# Changing a nanobody against a DNA polymerase beta domain

The target is a DNA polymerase beta domain protein region.

Target sequence: MRSFIVEESLNSVRVFWLKRDELIKELHRVAKEVGEKDDKVVKIVLFGSLAEGRAVPGSDADVLILLREDNRRFMDKIPEYLEKFSIDFPVEVFPYTVSEINPLVEEALKKGIVLFERK

Starting nanobody, numbered sequentially along its chain: QVQLVESGGALVQPGGSLRLSCAASGFTFRLSNMRWYRQAPGKEREWVAGISAGRGVPKYEDSVKGRFTISRDDARNTVYLQMNSLKPEDTAVYYCAKRRFGSSDIDAFYWGQGTQVTVSS

A model of the two together, with the target as the first chain:
């Protein structure tokens, strides 16, 4: 199993830490693929503790997916994007349209790491 | 309305085993990452284990890896924590948790009431 959490044994105690840079590289790769295959996608942004450098092994990767348009309710968009971000680390997806800008989206756009942006 | 109900906590001897359950309702369980936390008296609530939606990829805190197993049953809307080789330091109230969607505070969680696990001789 590929893992972004490194395990080491130390005096019969297993110690874990997060390979943050490798995880972010994988998220970049996946986000590029998602954005290139889905014309609705305007931008994909990693935000939250992972983007801000304060993630711990229990953290999720929080991913904003900004869409040009989509008539589905928020919860109805999640299955599609959750499946597309199926990596060996828990991801939370936040699929919002450009007409649904809210404080979470604004904070993500200000503080996040852009994984994909359509030109 | 989101509900999380933990059960299975008990008093056990060191080296014993317990299986905790968390029955979930009020949300689409199969699309939600689920987590177990624990809180010992006078300590902060700490993450123990998590399991992703979809593929069901498990994660564990260092001190429980190899002893605890998290699993999920999407048909029964239930997440489990199998705890083996229990130690006195595992004594805590165990909580099931899920992330609150649409919140501007992305660290916000729904919590269950907790179930007490006590490991002592």
């Amino acid at each position: 199993m590929r893992s972004f959490i490194v395990e080491e044994s130390l005096n019969s105690v297993r110690v874990f830490w997060l390979k943050r840079d490798e995880l972010i590289k994988e998220l970049h790769r996946v986000a590029k693929e998602v954005g290139e295959k889905d014309d609705k996608v305007v931008k994909i942004v990693l935000f939250g503790s992972l983007a801000e450098g304060r993630a711990v092994p229990g953290s999720d990767a929080d991913v904003l997916i900004l869409l040009r348009e989509d008539n589905r309710r928020f919860m109805d968009k999640i299955p599609e994007y959750l499946e597309k971000f199926s990596i060996d680390f828990p991801v939370e997806v936040f699929p919002y349209t450009v007409s649904e800008i809210n404080p979470l989206v604004e904070e993500a756009l200000k503080k996040g790491i852009v994984l994909f942006e359509r030109k | 309305q989101v509900q999380l109900v933990e059960s299975g906590g008990a008093l056990v001897q060191p080296g014993g085993s317990l299986r905790l359950s968390c029955a979930a309702s009020g949300f689409t369980f199969r699309l939600s990452n689920m987590r177990w936390y624990r809180q010992a008296p006078g300590k902060e609530r700490e993450w123990v284990a998590g399991i992703s939606a979809g593929r069901g990829v498990p994660k564990y805190e260092d001190s429980v890896k190899g002893r605890f197993t998290i699993s999920r049953d999407d048909a029964r809307n239930t997440v489990y924590l199998q705890m083996n080789s229990l130690k006195p330091e595992d004594t805590a109230v165990y909580y099931c948790a899920k992330r609150r969607f649409g919140s501007s505070d992305i660290d916000a969680f729904y919590w269950g009431q907790g179930t007490q696990v006590t490991v002592s001789s």

Every statement about binding here comes from a prediction, and structures and outcomes alike are computed rather than measured.

## Nonpolar side chains in CDR1 and CDR2

Design 1 makes the CDR2 change p.Val57Ile, which is predicted to leave binding about the same. The binder's Val57 only grazes target Asp88, and isoleucine adds an equally faint touch on Ile87. Elsewhere, binder Thr28 comes to rest on target Met75. The starting nanobody remains the parent, the best design so far, on which the next is built.

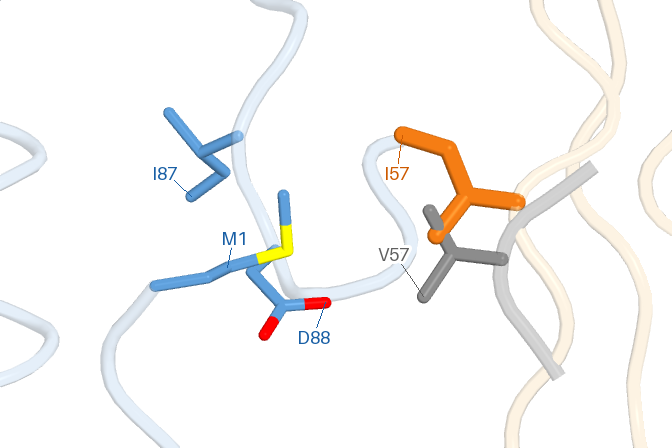
The change p.Val57Ile near target Ile87 and Asp88, with the old side chain gray, the new one orange and target residues blue. In every panel, a dashed line is a polar contact in that particular model; the text goes by what most predictions agree on, which may be fewer bonds.

Design 2, p.Leu31Ile in CDR1, is computed to be neutral. Leucine lies against target Pro79, while isoleucine also reaches Ile78. This nonpolar stretch of helix seems to accept either isomer, and the change is not kept.

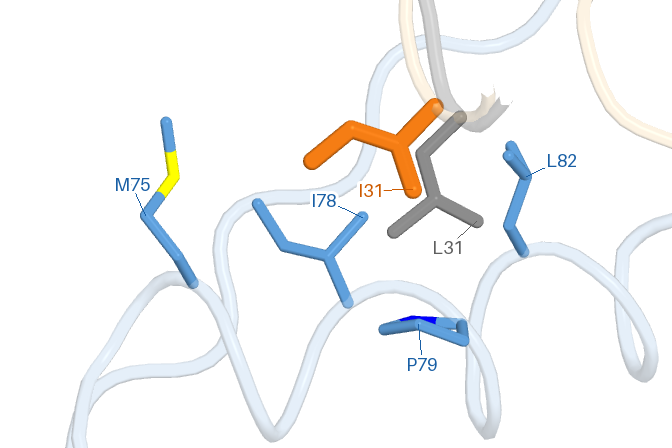
The change p.Leu31Ile beside target Met75, Ile78, Pro79 and Leu82.

Design 3 combines p.Leu31Ile, p.Val57Ile and p.Ser104Thr, with no appreciable effect on predicted binding. The isoleucines sit much as they do singly. In CDR3, Ser104 brushes target Pro103 and Leu104, whereas threonine finds no lasting partner. Binder Trp47 also loses contact with target Pro57. The parent stays.

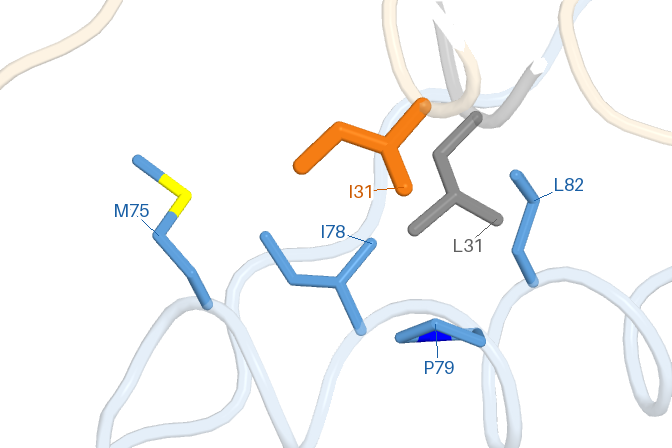
The p.Leu31Ile change of design 3, with target Ile78 and Pro79.

## The target's acidic strand residues and their surroundings

Design 4 introduces p.Phe101His in CDR3, and predicted binding holds steady. Phenylalanine nestles among target Phe74, Met75, Ile78 and Phe94, while histidine retains only Phe94. A smaller flat ring against Phe94 may therefore be enough, although the change is not carried forward.

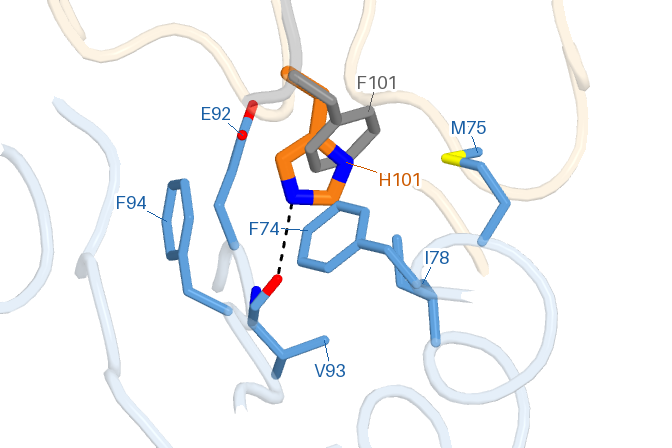
The change p.Phe101His among target Phe74, Met75, Ile78 and Phe94.

In design 5, p.Arg99Met is predicted to weaken binding greatly. This CDR3 arginine forms a salt bridge with target Asp62 and leans on Glu92. With methionine, the binder can no longer be placed reliably. Methionine is long but uncharged, so the likely cost is the loss of a positive partner for these acids.

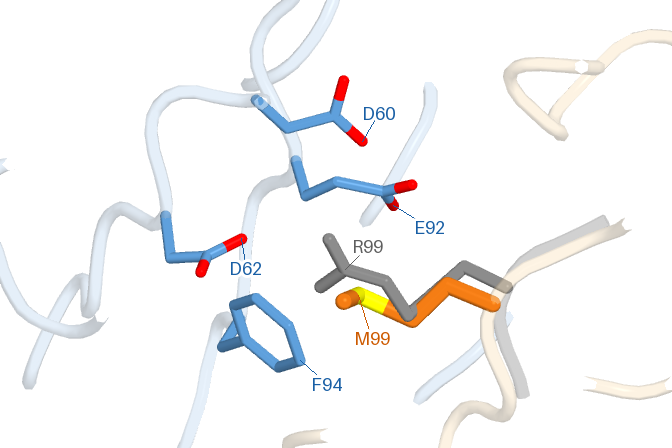
The change p.Arg99Met facing target Asp60, Asp62 and Glu92.

Design 6 joins p.Leu31Phe, p.Asn33Tyr and p.Phe101Tyr, a set computed to be highly unfavorable. All three enlarge side chains that face the target: Leu31 at its Pro79, Asn33 near its Val91, and Phe101 at its hydrophobic patch. No trustworthy complex emerges, and this design alone cannot apportion the loss.

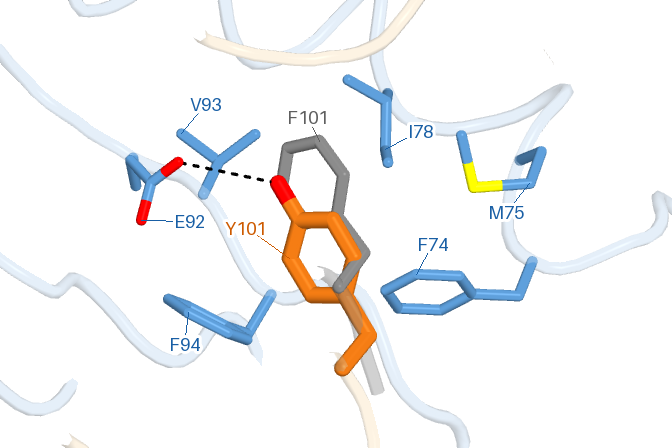
The change p.Phe101Tyr with target Phe74, Met75, Ile78 and Phe94.

With p.Lys59Arg in CDR2, design 7 is predicted to bind about as well as the parent. Lysine hydrogen bonds to the backbone of target Pro57 and Ser59 and touches Pro90. Arginine instead lies along target Asp88 and Phe89. Meanwhile binder Arg35 gains a hydrogen bond to the backbone of target Gly58, and binder Arg55 a salt bridge to target Glu83. These trades may cancel, and lysine is retained.

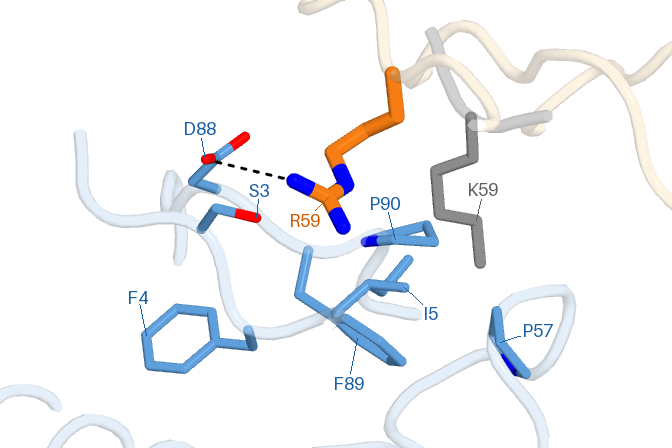
The change p.Lys59Arg near target Pro57, Asp88, Phe89 and Pro90.

Design 8 carries p.Arg35Phe, which sharply weakens predicted binding. In the parent, this CDR1 arginine forms salt bridges with target Asp60 and Glu92. The variant has no dependable placement, plausibly because a nonpolar ring leaves those carboxylates uncompensated.

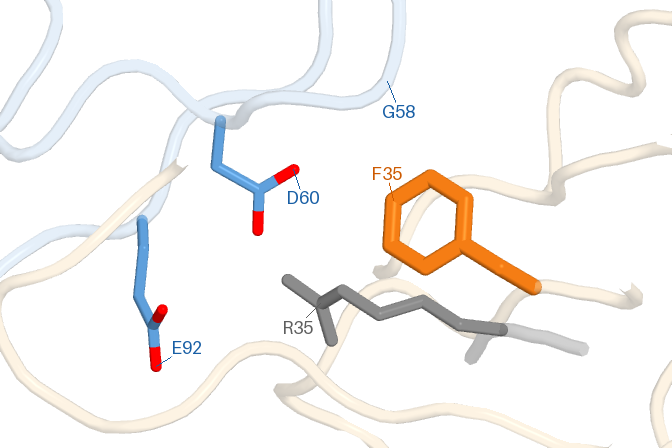
The change p.Arg35Phe opposite target Gly58, Asp60 and Glu92.

Design 9 makes p.Leu31Phe, p.Phe101Val and p.Ser104Asn, and is computed to be unfavorable. Its new contacts are too uncertain to read. Valine removes the ring that meets target Phe94, but extra bulk near target Pro79 or the amide near target Pro103 could also contribute.

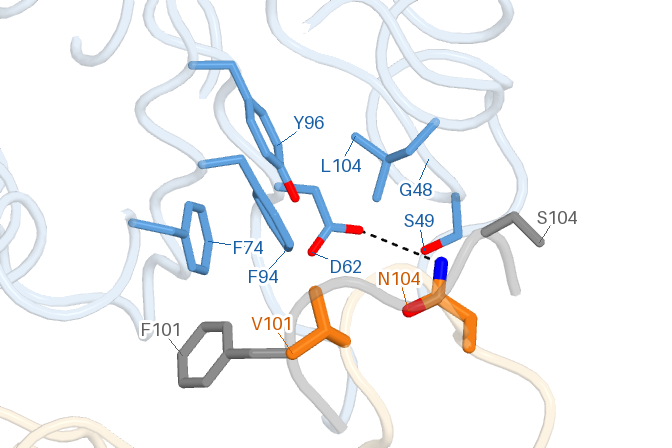
The changes p.Phe101Val and p.Ser104Asn, with target Phe74, Phe94 and Leu104.

Design 10 takes p.Asn33Tyr alone and is predicted to weaken binding severely. The small CDR1 asparagine lightly touches target Asp60, Pro90, Val91 and Glu92. Tyrosine yields no reliable complex, probably for lack of room. This change could by itself account for design 6, and it shows that light contact need not mean spare space.

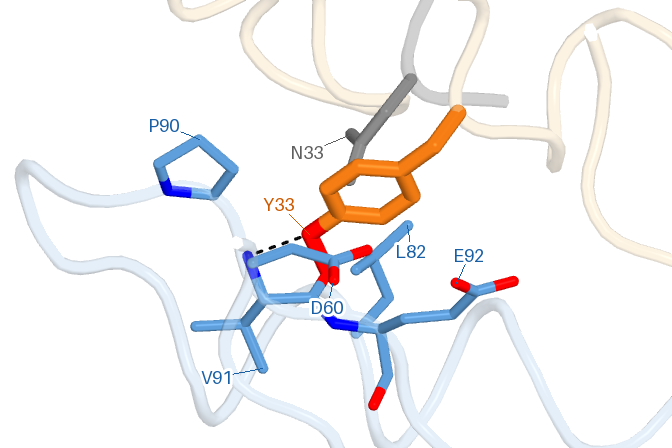
The change p.Asn33Tyr beside target Asp60, Pro90, Val91 and Glu92.

In design 11, p.Ser104Lys is computed to be unfavorable. Lysine gives up serine's faint contact with target Pro103 and Leu104, and binder Phe101 parts from target Phe74. Designs 3 and 4 tolerate similar losses, so the contacts do not explain this result.

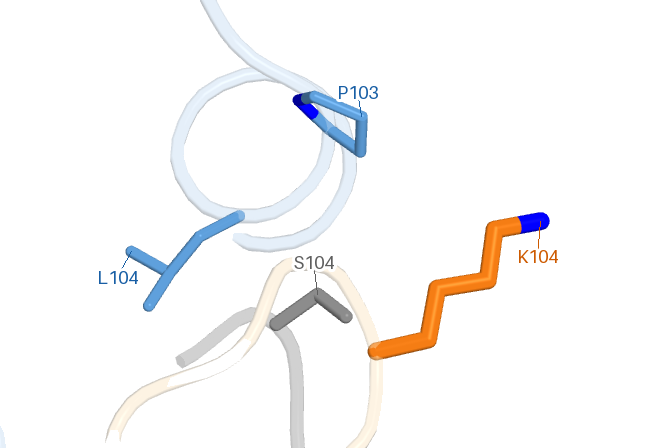
The change p.Ser104Lys near target Pro103 and Leu104.

Design 12 brings together p.Ser52Gln, p.Arg55Gly and p.Arg99Lys, and predicted binding becomes far weaker. In the parent, Ser52 rests on target Pro90, Arg55 skims target Ser86, and Arg99 pairs with target Asp62. The variant's position is uncertain. Lysine keeps the charge but lacks arginine's broad hydrogen-bonding group, which may matter, though either CDR2 change could also be responsible.

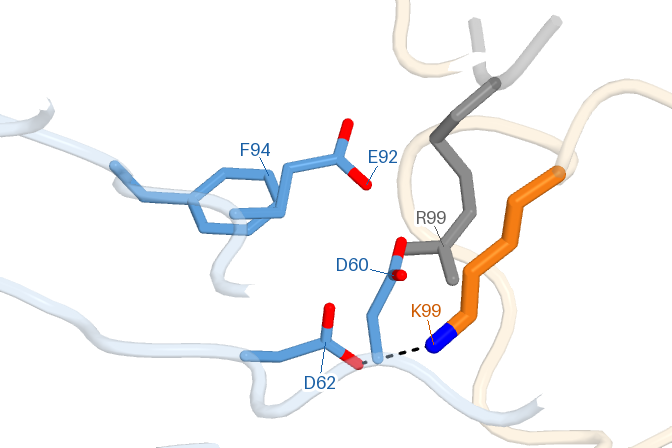
The change p.Arg99Lys facing target Asp60, Asp62 and Glu92.

Design 13, with p.Leu31Ile, p.Arg99Lys and p.Phe101Ile, is predicted to weaken binding. Its contacts cannot be assigned with confidence. Because p.Leu31Ile is neutral alone, suspicion falls on the altered partners of target Asp62 and Phe94, without separating them.

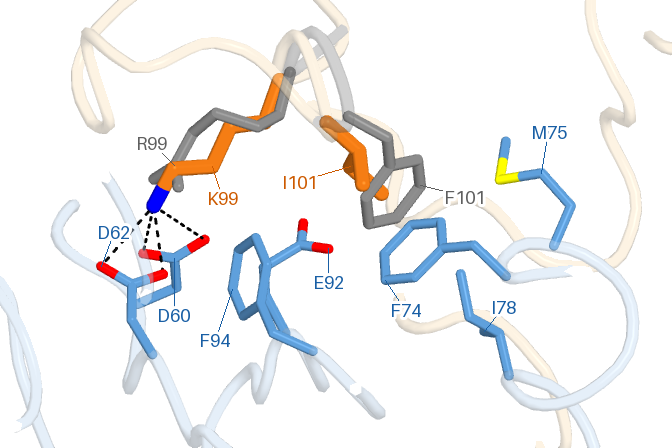
The changes p.Phe101Ile and p.Arg99Lys, with target Asp62, Ile78, Glu92 and Phe94.

## The far end of CDR3 and the helix facing CDR2

Design 14 applies p.Ile106Asp to the starting nanobody and is predicted to strengthen binding. Isoleucine lies against target Phe47 and Leu104, whereas aspartate meets target Ser59 and hydrogen bonds to it. Binder Arg55 and Val57 also settle against target Ser86 and Asp88, respectively. A polar partner for the target loop apparently outweighs the lost hydrophobic contact. This design becomes the parent.

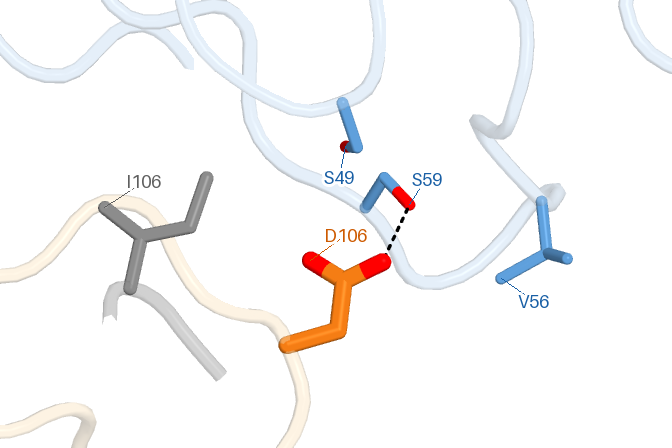
The change p.Ile106Asp near target Ser49, Val56 and Ser59, with the old binder laid onto the new pose.

Design 15 adds p.Leu31Ile, p.Gly54Met and p.Asp105Tyr, which together are computed to be favorable. Leu31 in this parent touches target Ile78 and Pro79, and isoleucine extends to Met75 and Leu82. Methionine presses on target Leu82, which glycine scarcely reaches. Tyrosine gives up aspartate's salt bridge to target Arg54 and only grazes that residue and Glu107. Elsewhere, binder Asp62 gains a salt bridge to target Arg14, and binder Arg55 loses a hydrogen bond to target Ser86. Fuller coverage of the nonpolar helix is a plausible cause, but no single change can take the credit. All three pass into the new parent.

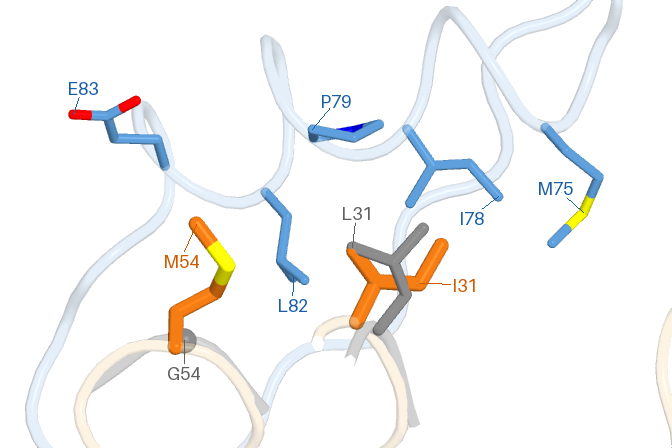
The changes p.Leu31Ile and p.Gly54Met along target Met75, Ile78, Pro79 and Leu82.

Design 16 makes p.Ala53Ile in CDR2 and is computed to be strongly unfavorable. Alanine just reaches target Leu82, and with isoleucine no credible complex forms. The branched side chain may crowd the helix or distort its own loop. Alanine stays.

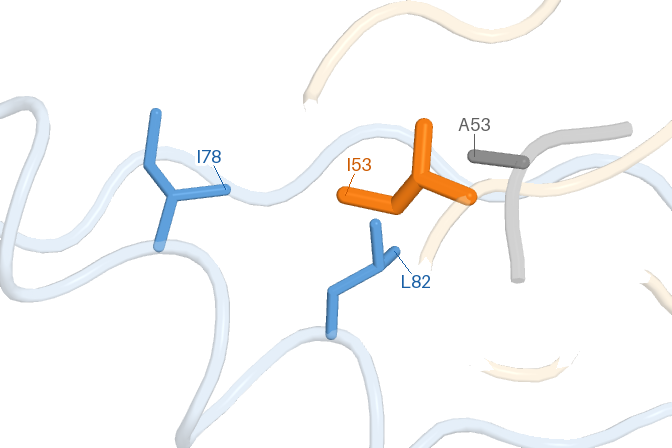
The change p.Ala53Ile beside target Ile78 and Leu82.

In design 17, p.Ala108Gly is predicted to strengthen binding. Neither residue contacts the target consistently, but binder Tyr105 now rests on target Leu104, and binder Arg55 recovers its hydrogen bond to target Ser86. The effect is presumably indirect, with glycine's backbone freedom letting CDR3 settle differently. The change is kept.

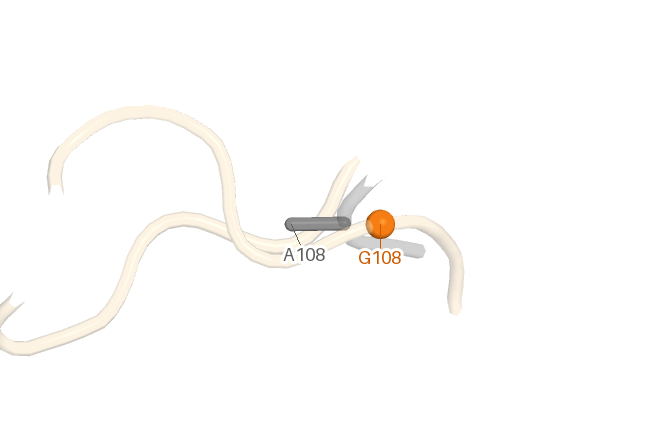
The change p.Ala108Gly, with no target residue close enough to be drawn.

## The interface as a whole

Design 17 is the best overall, carrying p.Leu31Ile, p.Gly54Met, p.Asp105Tyr, p.Ile106Asp and p.Ala108Gly. It is predicted to bind far more strongly than the starting nanobody, and its interface is modelled with confidence.

Final sequence: QVQLVESGGALVQPGGSLRLSCAASGFTFRISNMRWYRQAPGKEREWVAGISAMRGVPKYEDSVKGRFTISRDDARNTVYLQMNSLKPEDTAVYYCAKRRFGSSYDDGFYWGQGTQVTVSS

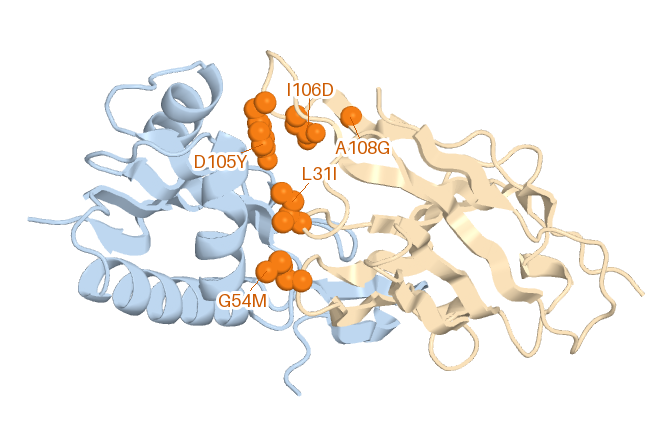
The final complex, with the target pale blue, the binder pale orange and side chains that differ from the start as orange spheres.

The predictions favor a binder that meets the target's acids with arginines at positions 35 and 99. In the final model, both form salt bridges with target Asp60, and Arg99 also pairs with target Asp62. Beside them, the small, polar Asn33 hydrogen bonds to target Asp60 and the Val91 backbone. Binder Trp47 and Lys59 hold the target loop around Gly58, although arginine is tolerated at 59.

Around this center, the predictions favor aspartate at binder position 106 and glycine at 108. They also favor, as a set, nonpolar Ile31 and Met54 against the target helix together with Tyr105, which ultimately lies on target Phe47 and Leu104 and hydrogen bonds to target Asp62. A ring at binder position 101, phenylalanine or histidine, suits target Phe94.

The changes to avoid on predicted grounds are nonpolar replacements for the central arginines, bulky side chains at binder positions 33 and 53, and lysine at 104. Lysine at 99, phenylalanine at 31 and aliphatic residues at 101 also warrant caution, though they appear only in combinations.